Side-chain changes in a nanobody against a Bacteroidota endonuclease

The chosen site on this endonuclease from Bacteroidota poses a mixed chemical problem. One helix presents aliphatic side chains interspersed with charged ones, and the chain's C-terminal tail adds valines, exposed backbone polar groups, and a lysine beside a glutamate. A binder must cover the greasy parts, satisfy the backbone, and place its charges with care. The binder here was a nanobody, numbered sequentially along the chain shown. All structures and binding effects described are computed estimates, and none has been tested by experiment.

Target sequence: MDIFVYILFSIKDDDRFEFGFASDLETRIKAHNQGLSPLTKNFRPWKLFATKKVETRSQAAIMVKDLRRMKSKDGMVIYMLQNDFVVSKE

Starting nanobody sequence: EVQLQESGGGLVQAGGSLRLSCAASGSTSNINVMGWYRQAPGKQREVVAVIINGDQIYYVDSVKGRFTISRDNAKNTVYLQMNSLKPEDTAVYYCNVRSVGGIYTDEWGKGTLVTVSS

Modelled complex:
């Protein structure tokens, strides 16, 4: 089973990011954009910024915690590149 | 396949400047990340500066205000202007490009040594 750590950005406010993990990335992004999460519904629509395939949920949870602790957008981007995330084309 | 050619490294006194260049050739149409990494002796390779999707620029905190990354889109060339160099900037600097599309690419240059003397 593939597990994907994801970074989404808000089209409404492109300095807003959402972090999580899922086995089905497309379905998870659709759920955020359908307003199914109170934390993300007010900044819809969301797009994929970057993703990383990992082997375990424990790895995914650690990466999400690390991303949430970043103090700046630069820190987040540096972390994801250091950890070989695949950056979405747009 | 993408080929990278780096240039511009060398020995410089602290406070000095260098400009690194990295030309990308080959199958470059899907490159969406271009940037510079560095590796000091005994340390892990770290991100220095990156351009994402042609216009989103990010720097590691230790080089902000001193280094400037830029790109010549027509030449698929990325530059790193390094000003106010410090001995702590001494490292092998690597160009990296990444692409997304049909085939994911993560290509590295051979590296260029930058030595900053006090």
């Amino acid at each position: 089973m593939d597990i994907f750590v994801y970074i989404l950005f808000s089209i409404k406010d492109d300095d807003r990011f959402e972090f999580g993990f899922a086995s089905d990335l497309e379905t998870r992004i659709k759920a955020h954009n359908q307003g199914l999460s109170p934390l993300t519904k007010n900044f819809r629509p969301w797009k994929l910024f970057a993703t990383k395939k990992v082997e375990t949920r424990s790895q995914a949870a650690i990466m999400v915690k690390d991303l949430r602790r970043m103090k700046s957008k630069d820190g987040m981007v540096i972390y994801m590149l250091q950890n070989d995330f695949v950056v979405s084309k747009e | 396949e993408v080929q990278l050619q780096e240039s511009g490294g060398g020995l410089v006194q602290a406070g000095g400047s260098l400009r690194l260049s990295c030309a990308a050739s080959g199958s470059t149409s899907n490159i969406n990340v271009m940037g510079w990494y560095r590796q000091a002796p005994g340390k892990q390779r770290e991100v220095v500066a990156v351009i994402i999707n042609g216009d989103q620029i990010y720097y590691v905190d230790s080089v902000k205000g001193r280094f400037t990354i830029s790109r010549d889109n027509a030449k698929n060339t990325v530059y790193l202007q390094m000003n106010s160099l410090k001995p702590e900037d001494t490292a092998v600097y690597y160009c990296n490009v990444r692409s997304v599309g049909g085939i994911y690419t993560d290509e590295w240059g051979k590296g260029t040594l930058v030595t900053v003397s006090s």

In the starting model, nanobody Val47 and Val50 packed against target Leu81 on the helix, and Tyr58 covered target Lys73, Asp74 and Val77. Nanobody Asn32 hydrogen-bonded to the backbone of target Val87 and Ser88 in the tail, Asn53 reached the same stretch, and Arg98 formed a salt bridge with target Asp84. Each candidate below was built on the running best at that point.

1. The first candidate carried R98Y + D106F, both in CDR3. It came out far behind the starting design in the prediction, so the start remained the running best. Arg98 had bonded to the backbone of target Leu81 and paired with target Asp84, while Asp106 sat near that same aspartate, like charge facing like. The new model gave no trustworthy placement, so the replacement contacts cannot be read. Loss of the positive charge at 98 may have contributed, but the two changes were not separated.

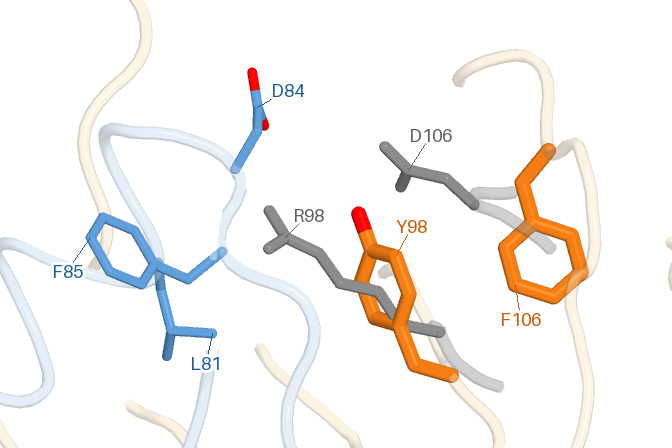
R98Y and D106F laid onto the earlier design's pose, with target Leu81, Asp84 and Phe85; old side chains are gray, new ones orange and target residues blue. Only one of the repeated predictions is pictured each time, with dashes for its possible hydrogen bonds; the text counts only contacts that most of the models share.

2. The next candidate combined S29G + I52Y + Y58E + V100F, spanning all three CDRs. The calculation disfavored it strongly, and the running best stood. Previously Ile52 had packed on target Val87, Tyr58 on target Lys73, Asp74 and Val77, and Val100 on target Lys89; Ser29 had made only marginal contact with Lys89. No reliable pose emerged. Glutamate at 58 would put a negative charge near target Asp74, a plausible liability, though any of the four changes could be responsible.

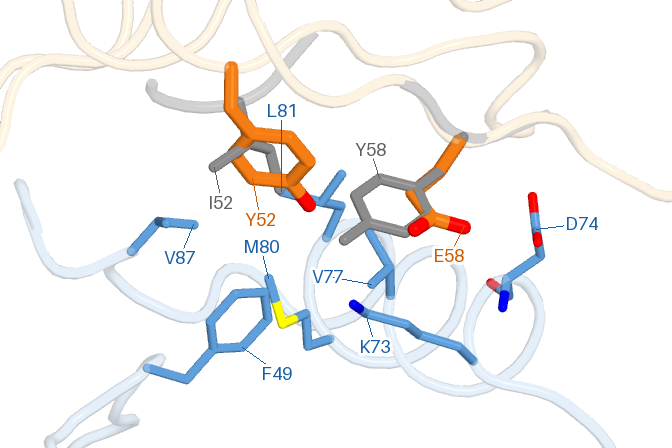
Y58E and I52Y laid onto the earlier design's pose, with target Phe49, Lys73, Asp74, Val77, Met80, Leu81 and Val87.

3. I57R + G102D followed, in CDR2 and CDR3. This pair was a predicted gain and became the running best. Neither original residue had held a lasting contact with the target. Arg57 now came marginally close to target Asp74, whose opposite charge may be mildly helpful, while Asp102 still touched nothing consistently. Ile52 meanwhile lost its packing on target Val87. The contacts therefore account for little of the improvement, and the pair cannot be divided.

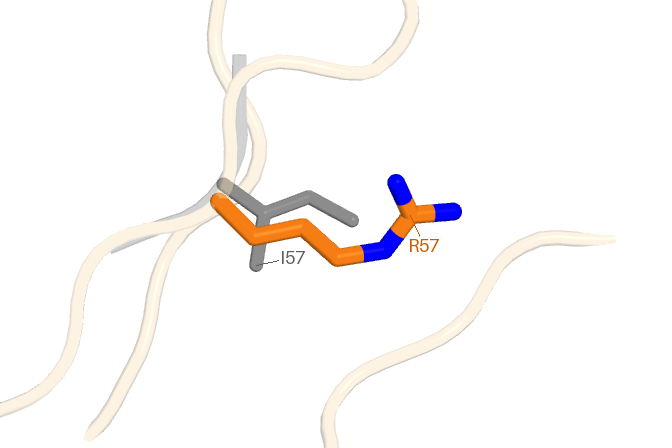
I57R, with no target residue close enough to be drawn.

4. N30K + N32Q + R98P + Y104I altered CDR1 and CDR3 together. A large predicted loss resulted, and the running best was retained. Asn30 had hydrogen-bonded to target Lys89, Asn32 to the backbone of target Val87, and Arg98 to the backbone of target Leu81 and Phe85 while pairing with Asp84; Tyr104 had packed on target Val86. The model offered no dependable arrangement for the replacements. Proline at 98 can supply neither the charge nor the side-chain hydrogen bonds of arginine, but blame cannot be assigned among four changes.

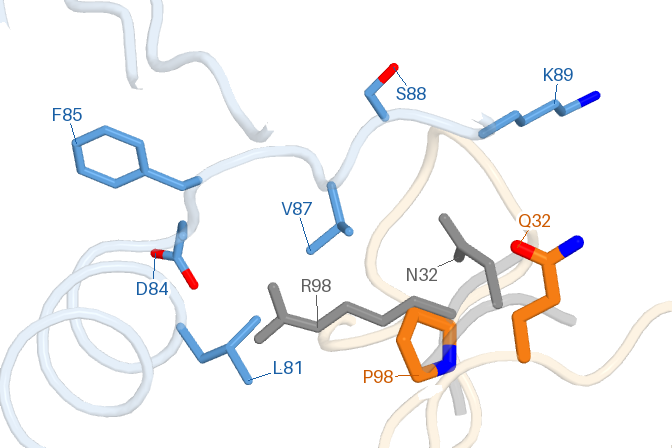
R98P and N32Q, with target Leu81, Asp84, Phe85, Val87, Ser88 and Lys89.

5. D55R was tried alone in CDR2. It is expected to be a much weaker binder than the running best, which was kept. Asp55 had made no lasting contact with the target, whereas Arg55 formed a salt bridge with target Glu90. On charge alone that looks favorable, so the contacts do not explain the result.

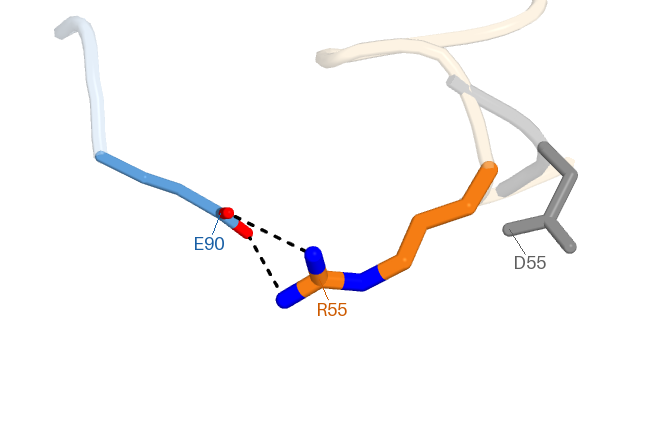
D55R, with target Glu90.

6. N53Y, also in CDR2, was again a single change. The calculation favored it, and it became the running best. Asn53 had packed only on target Glu90 in the preceding model. Tyr53 packed on target Val87, Lys89 and Glu90, and its side chain hydrogen-bonded to the backbone of Ser88. The likely reason is that a large aromatic ring with a polar hydroxyl can serve both the greasy and the polar features of the tail.

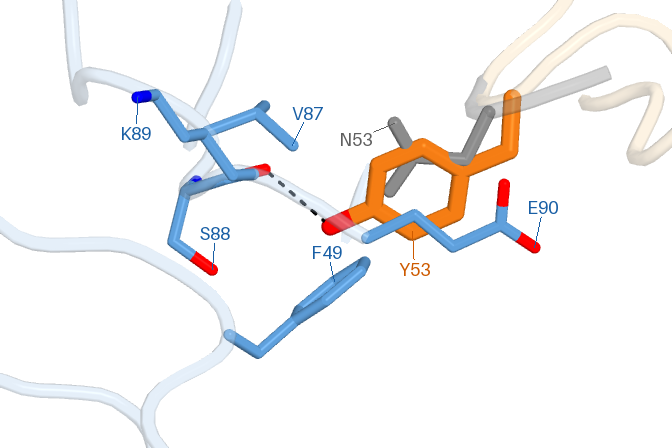
N53Y, with target Phe49, Val87, Ser88, Lys89 and Glu90.

7. N32K + Y53S changed two residues facing the tail. The candidate fell far behind in the prediction and was not carried forward. Asn32 had hydrogen-bonded to the backbone of target Val87 and Ser88; Lys32 only grazed target Lys89, a residue of like charge. Ser53 kept none of Tyr53's contacts, presumably because it is so much smaller. The two losses occurred together, so their shares are unknown.

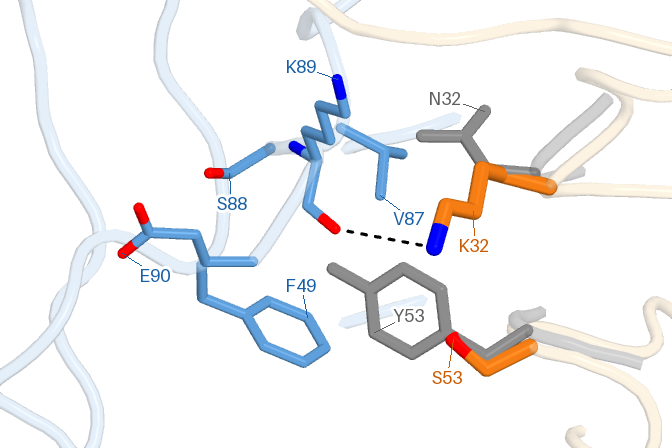
Y53S and N32K, with target Phe49, Val87, Ser88, Lys89 and Glu90.

8. Y53P + R57L + Y58E + G101S spread four changes over CDR2 and CDR3. It was strongly disfavored by the calculation, leaving the running best in place. Tyr53 had held the tail and Tyr58 the helix at target Lys73, Asp74 and Val77, while Arg57 and Gly101 had been only marginally near target Asp74 and Lys89. No credible pose was obtained. Proline cannot reproduce tyrosine's aromatic packing or hydroxyl bond, a possible but unisolated cause.

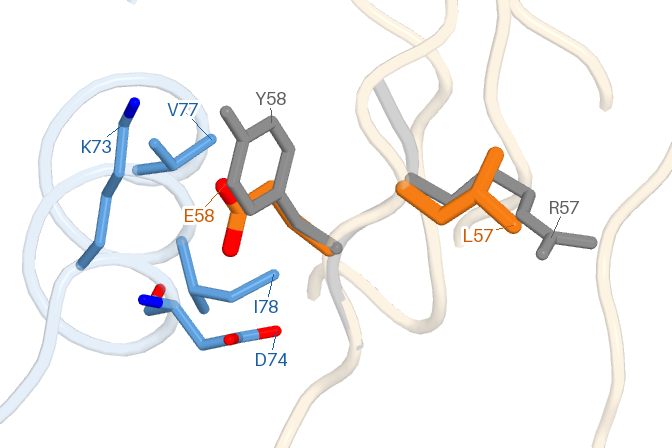
Y58E and R57L laid onto the earlier design's pose, with target Lys73, Asp74, Val77 and Ile78.

9. D55R + Y58H + R98K + D106S came next. This candidate came out ahead in the prediction and became the running best. Arg55 again paired with target Glu90. His58 kept its packing on target Lys73 and Val77 and hydrogen-bonded to Asp74, while Lys98 exchanged arginine's bond to the backbone of Phe85 for packing on Leu81. Residue 106 lacked a lasting contact before and after, and Tyr59 lost a backbone hydrogen bond to Asp74. The smaller, polar histidine may suit the charged helix edge, but the gain belongs to the group. D55R had failed alone in an earlier background, so its effect appears to depend on context.

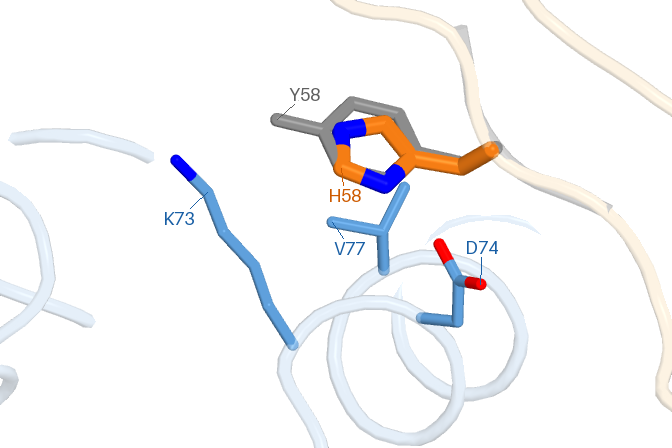
Y58H, with target Lys73, Asp74 and Val77.

10. I52L + Y53E altered neighboring CDR2 residues. A large predicted loss followed, and the running best was unchanged. Ile52 had packed on target Phe49; Leu52 moved to Val77. Glu53 retained only marginal contact with target Lys89 and Glu90, where its negative charge may be unwelcome beside the glutamate. Gln56 gained a hydrogen bond to target Lys73, but Arg55 lost its salt bridge with Glu90 and Val60 its packing on Ile78.

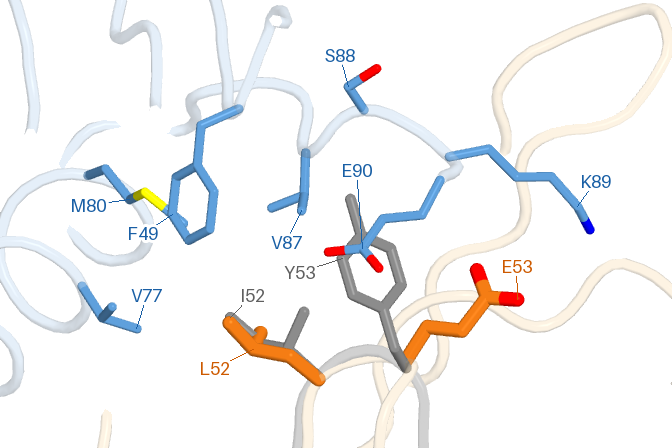
Y53E and I52L, with target Phe49, Val77, Met80, Val87, Ser88, Lys89 and Glu90.

11. V50I + R57L + H58N + G101D was then modeled. It is expected to be a far weaker binder than the running best, which stood. Val50 had packed on target Leu81, and His58 had contacted target Lys73, Val77 and Asp74; Arg57 and Gly101 had contributed only marginal contacts. With no trustworthy pose, the new contacts are unknown. Asparagine lacks histidine's aromatic ring, which may matter at 58, but the group hides each change's effect.

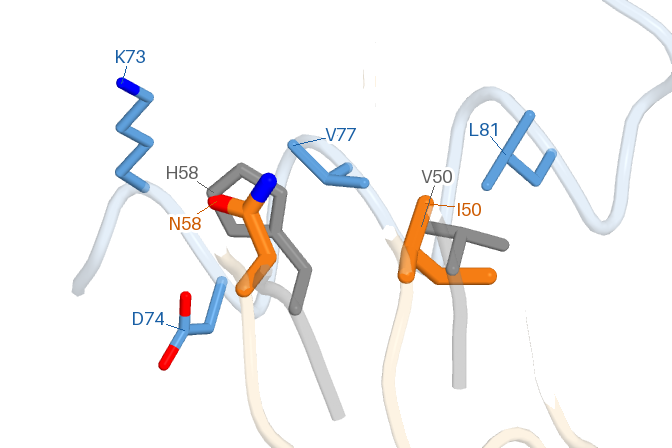
H58N and V50I, with target Lys73, Asp74, Val77 and Leu81.

12. Y53D + G101E placed two acidic residues near the tail. The prediction put it far behind, and it was set aside. Glu101 did form a salt bridge with target Lys89, and Gln56 gained a hydrogen bond to Lys73. Against this, Asp53 lost tyrosine's contacts and sat near target Glu90, a probable like-charge penalty. Ile52 also lost target Phe49, and Val100 lost Lys89.

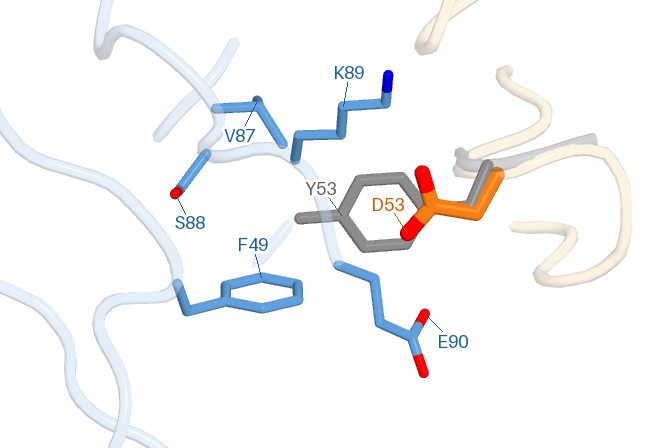
Y53D, with target Phe49, Val87, Ser88, Lys89 and Glu90.

13. Y53E was tested by itself. It gave a clear predicted loss, so Tyr53 stayed in the running best. Glu53 only brushed target Glu90, and the packing on Val87 and Lys89 and the bond to the Ser88 backbone disappeared. Ile52 shifted from target Phe49 to Val87, while Arg55 gave up its salt bridge with Glu90 and packed on Phe49. Here the loss can be assigned to the one change, and an acidic, nonaromatic side chain is a reasonable explanation.

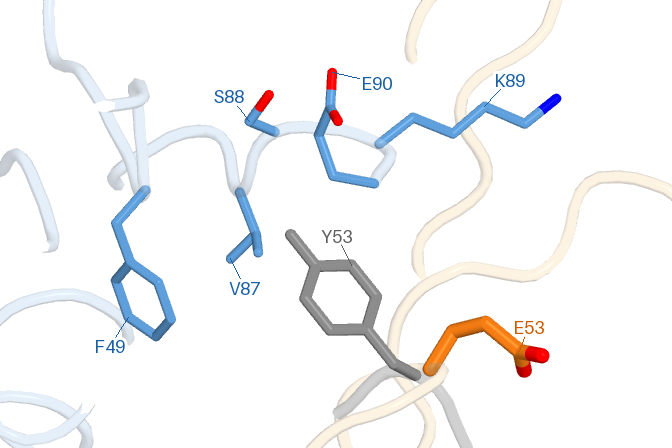
Y53E, with target Phe49, Val87, Ser88, Lys89 and Glu90.

14. Y53F + Y59F + V100R + G101R came out behind in the prediction, and the running best remained. Phe53 still packed broadly, touching target Phe49, Val87, Ser88, Lys89 and Glu90, but without a hydroxyl it could not keep the hydrogen bond to the Ser88 backbone. That may be part of the cost. Phe59 made the same marginal contacts with target Asp74 and Ile78 as tyrosine, Arg100 still packed on Lys89, and Arg101 found no lasting contact. Val60 also lost target Ile78, so the cause remains shared.

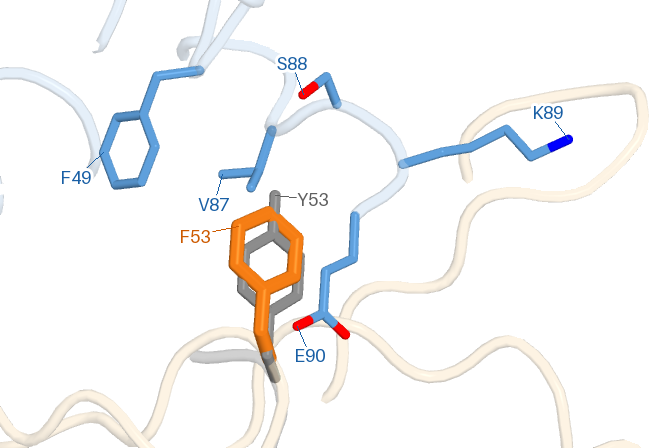
Y53F, with target Phe49, Val87, Ser88, Lys89 and Glu90.

15. Y53W + R55E was predicted to be roughly level with the running best, and was not adopted. Trp53 preserved tyrosine's contacts, including the bond to the Ser88 backbone, and added packing on target Phe9 and Phe49. Glu55, however, replaced a salt bridge with a like charge near target Glu90. Gln56 also gained a hydrogen bond to Lys73. The larger aromatic surface may have offset the poorer charge match.

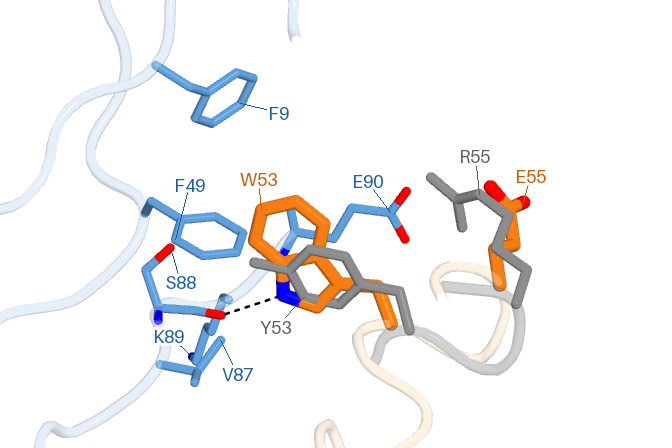
Y53W and R55E, with target Phe9, Phe49, Val87, Ser88, Lys89 and Glu90.

16. V33M, a single CDR1 change, was disfavored by the calculation, and Val33 was kept. The valine had packed on target Val87; the longer methionine packed on Leu81 instead, and Ile52 lost its contact with Phe49. The compact side chain seems to fit better here.

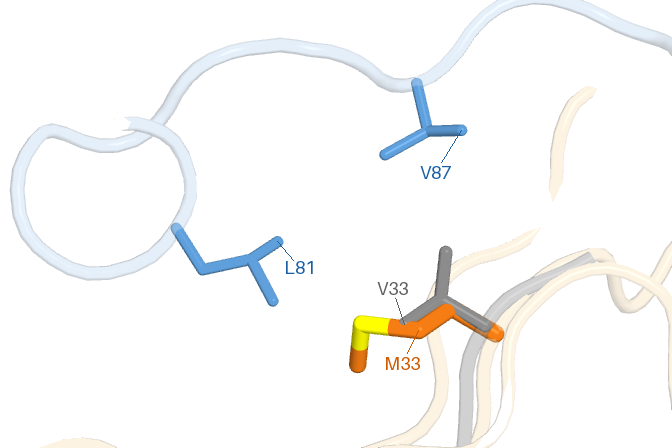
V33M, with target Leu81 and Val87.

The overall best was therefore the candidate from paragraph 9, with a large predicted gain over the start. It combined N53Y, D55R, I57R, Y58H, R98K, G102D and D106S.

Final nanobody sequence: EVQLQESGGGLVQAGGSLRLSCAASGSTSNINVMGWYRQAPGKQREVVAVIIYGRQRHYVDSVKGRFTISRDNAKNTVYLQMNSLKPEDTAVYYCNVKSVGDIYTSEWGKGTLVTVSS

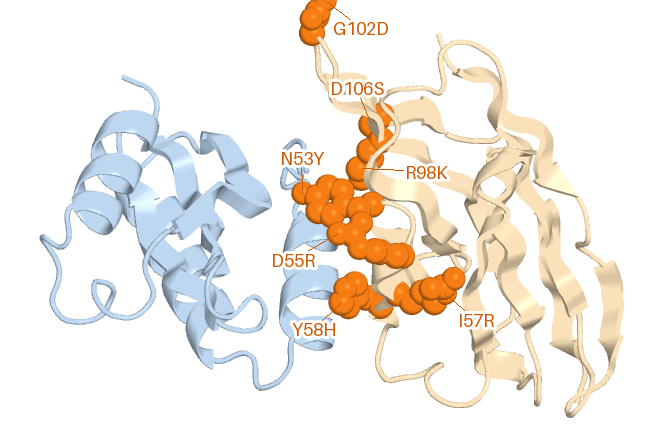
The whole final complex, with the target pale blue, the binder pale orange, and side chains that differ from the start shown as orange spheres.

Taken together, the predictions favor a binder that grips both the helix and the tail. Nanobody position 53 carries the clearest lesson: it wants a large aromatic side chain that can also hydrogen-bond to the backbone of target Ser88. Tyrosine improved on asparagine alone, and glutamate alone was worse; serine, proline and aspartate appeared only in losing groups. Tryptophan held level alongside R55E, while phenylalanine, which lacks the hydrogen bond, lost in company.

Position 33 favors compact valine over methionine. At 32, asparagine bonds to the tail backbone, and glutamine and lysine appeared only in losing groups. Small aliphatic residues at 47, 50 and 52 cover the helix and nearby Phe49; position 47 was never varied, and the alternatives at 50 and 52 were never isolated.

Near target Asp74, histidine at 58 and Lys64 fit the final model, whereas glutamate and asparagine at 58 belonged to failed groups. A basic residue at 98 is tentatively favored, with lysine packing on target Leu81. Arginine at 55 can pair with target Glu90, but its value depended on context. The predictions advise most clearly against an acidic residue at 53, and more tentatively against trading its broad contacts for a new salt bridge elsewhere.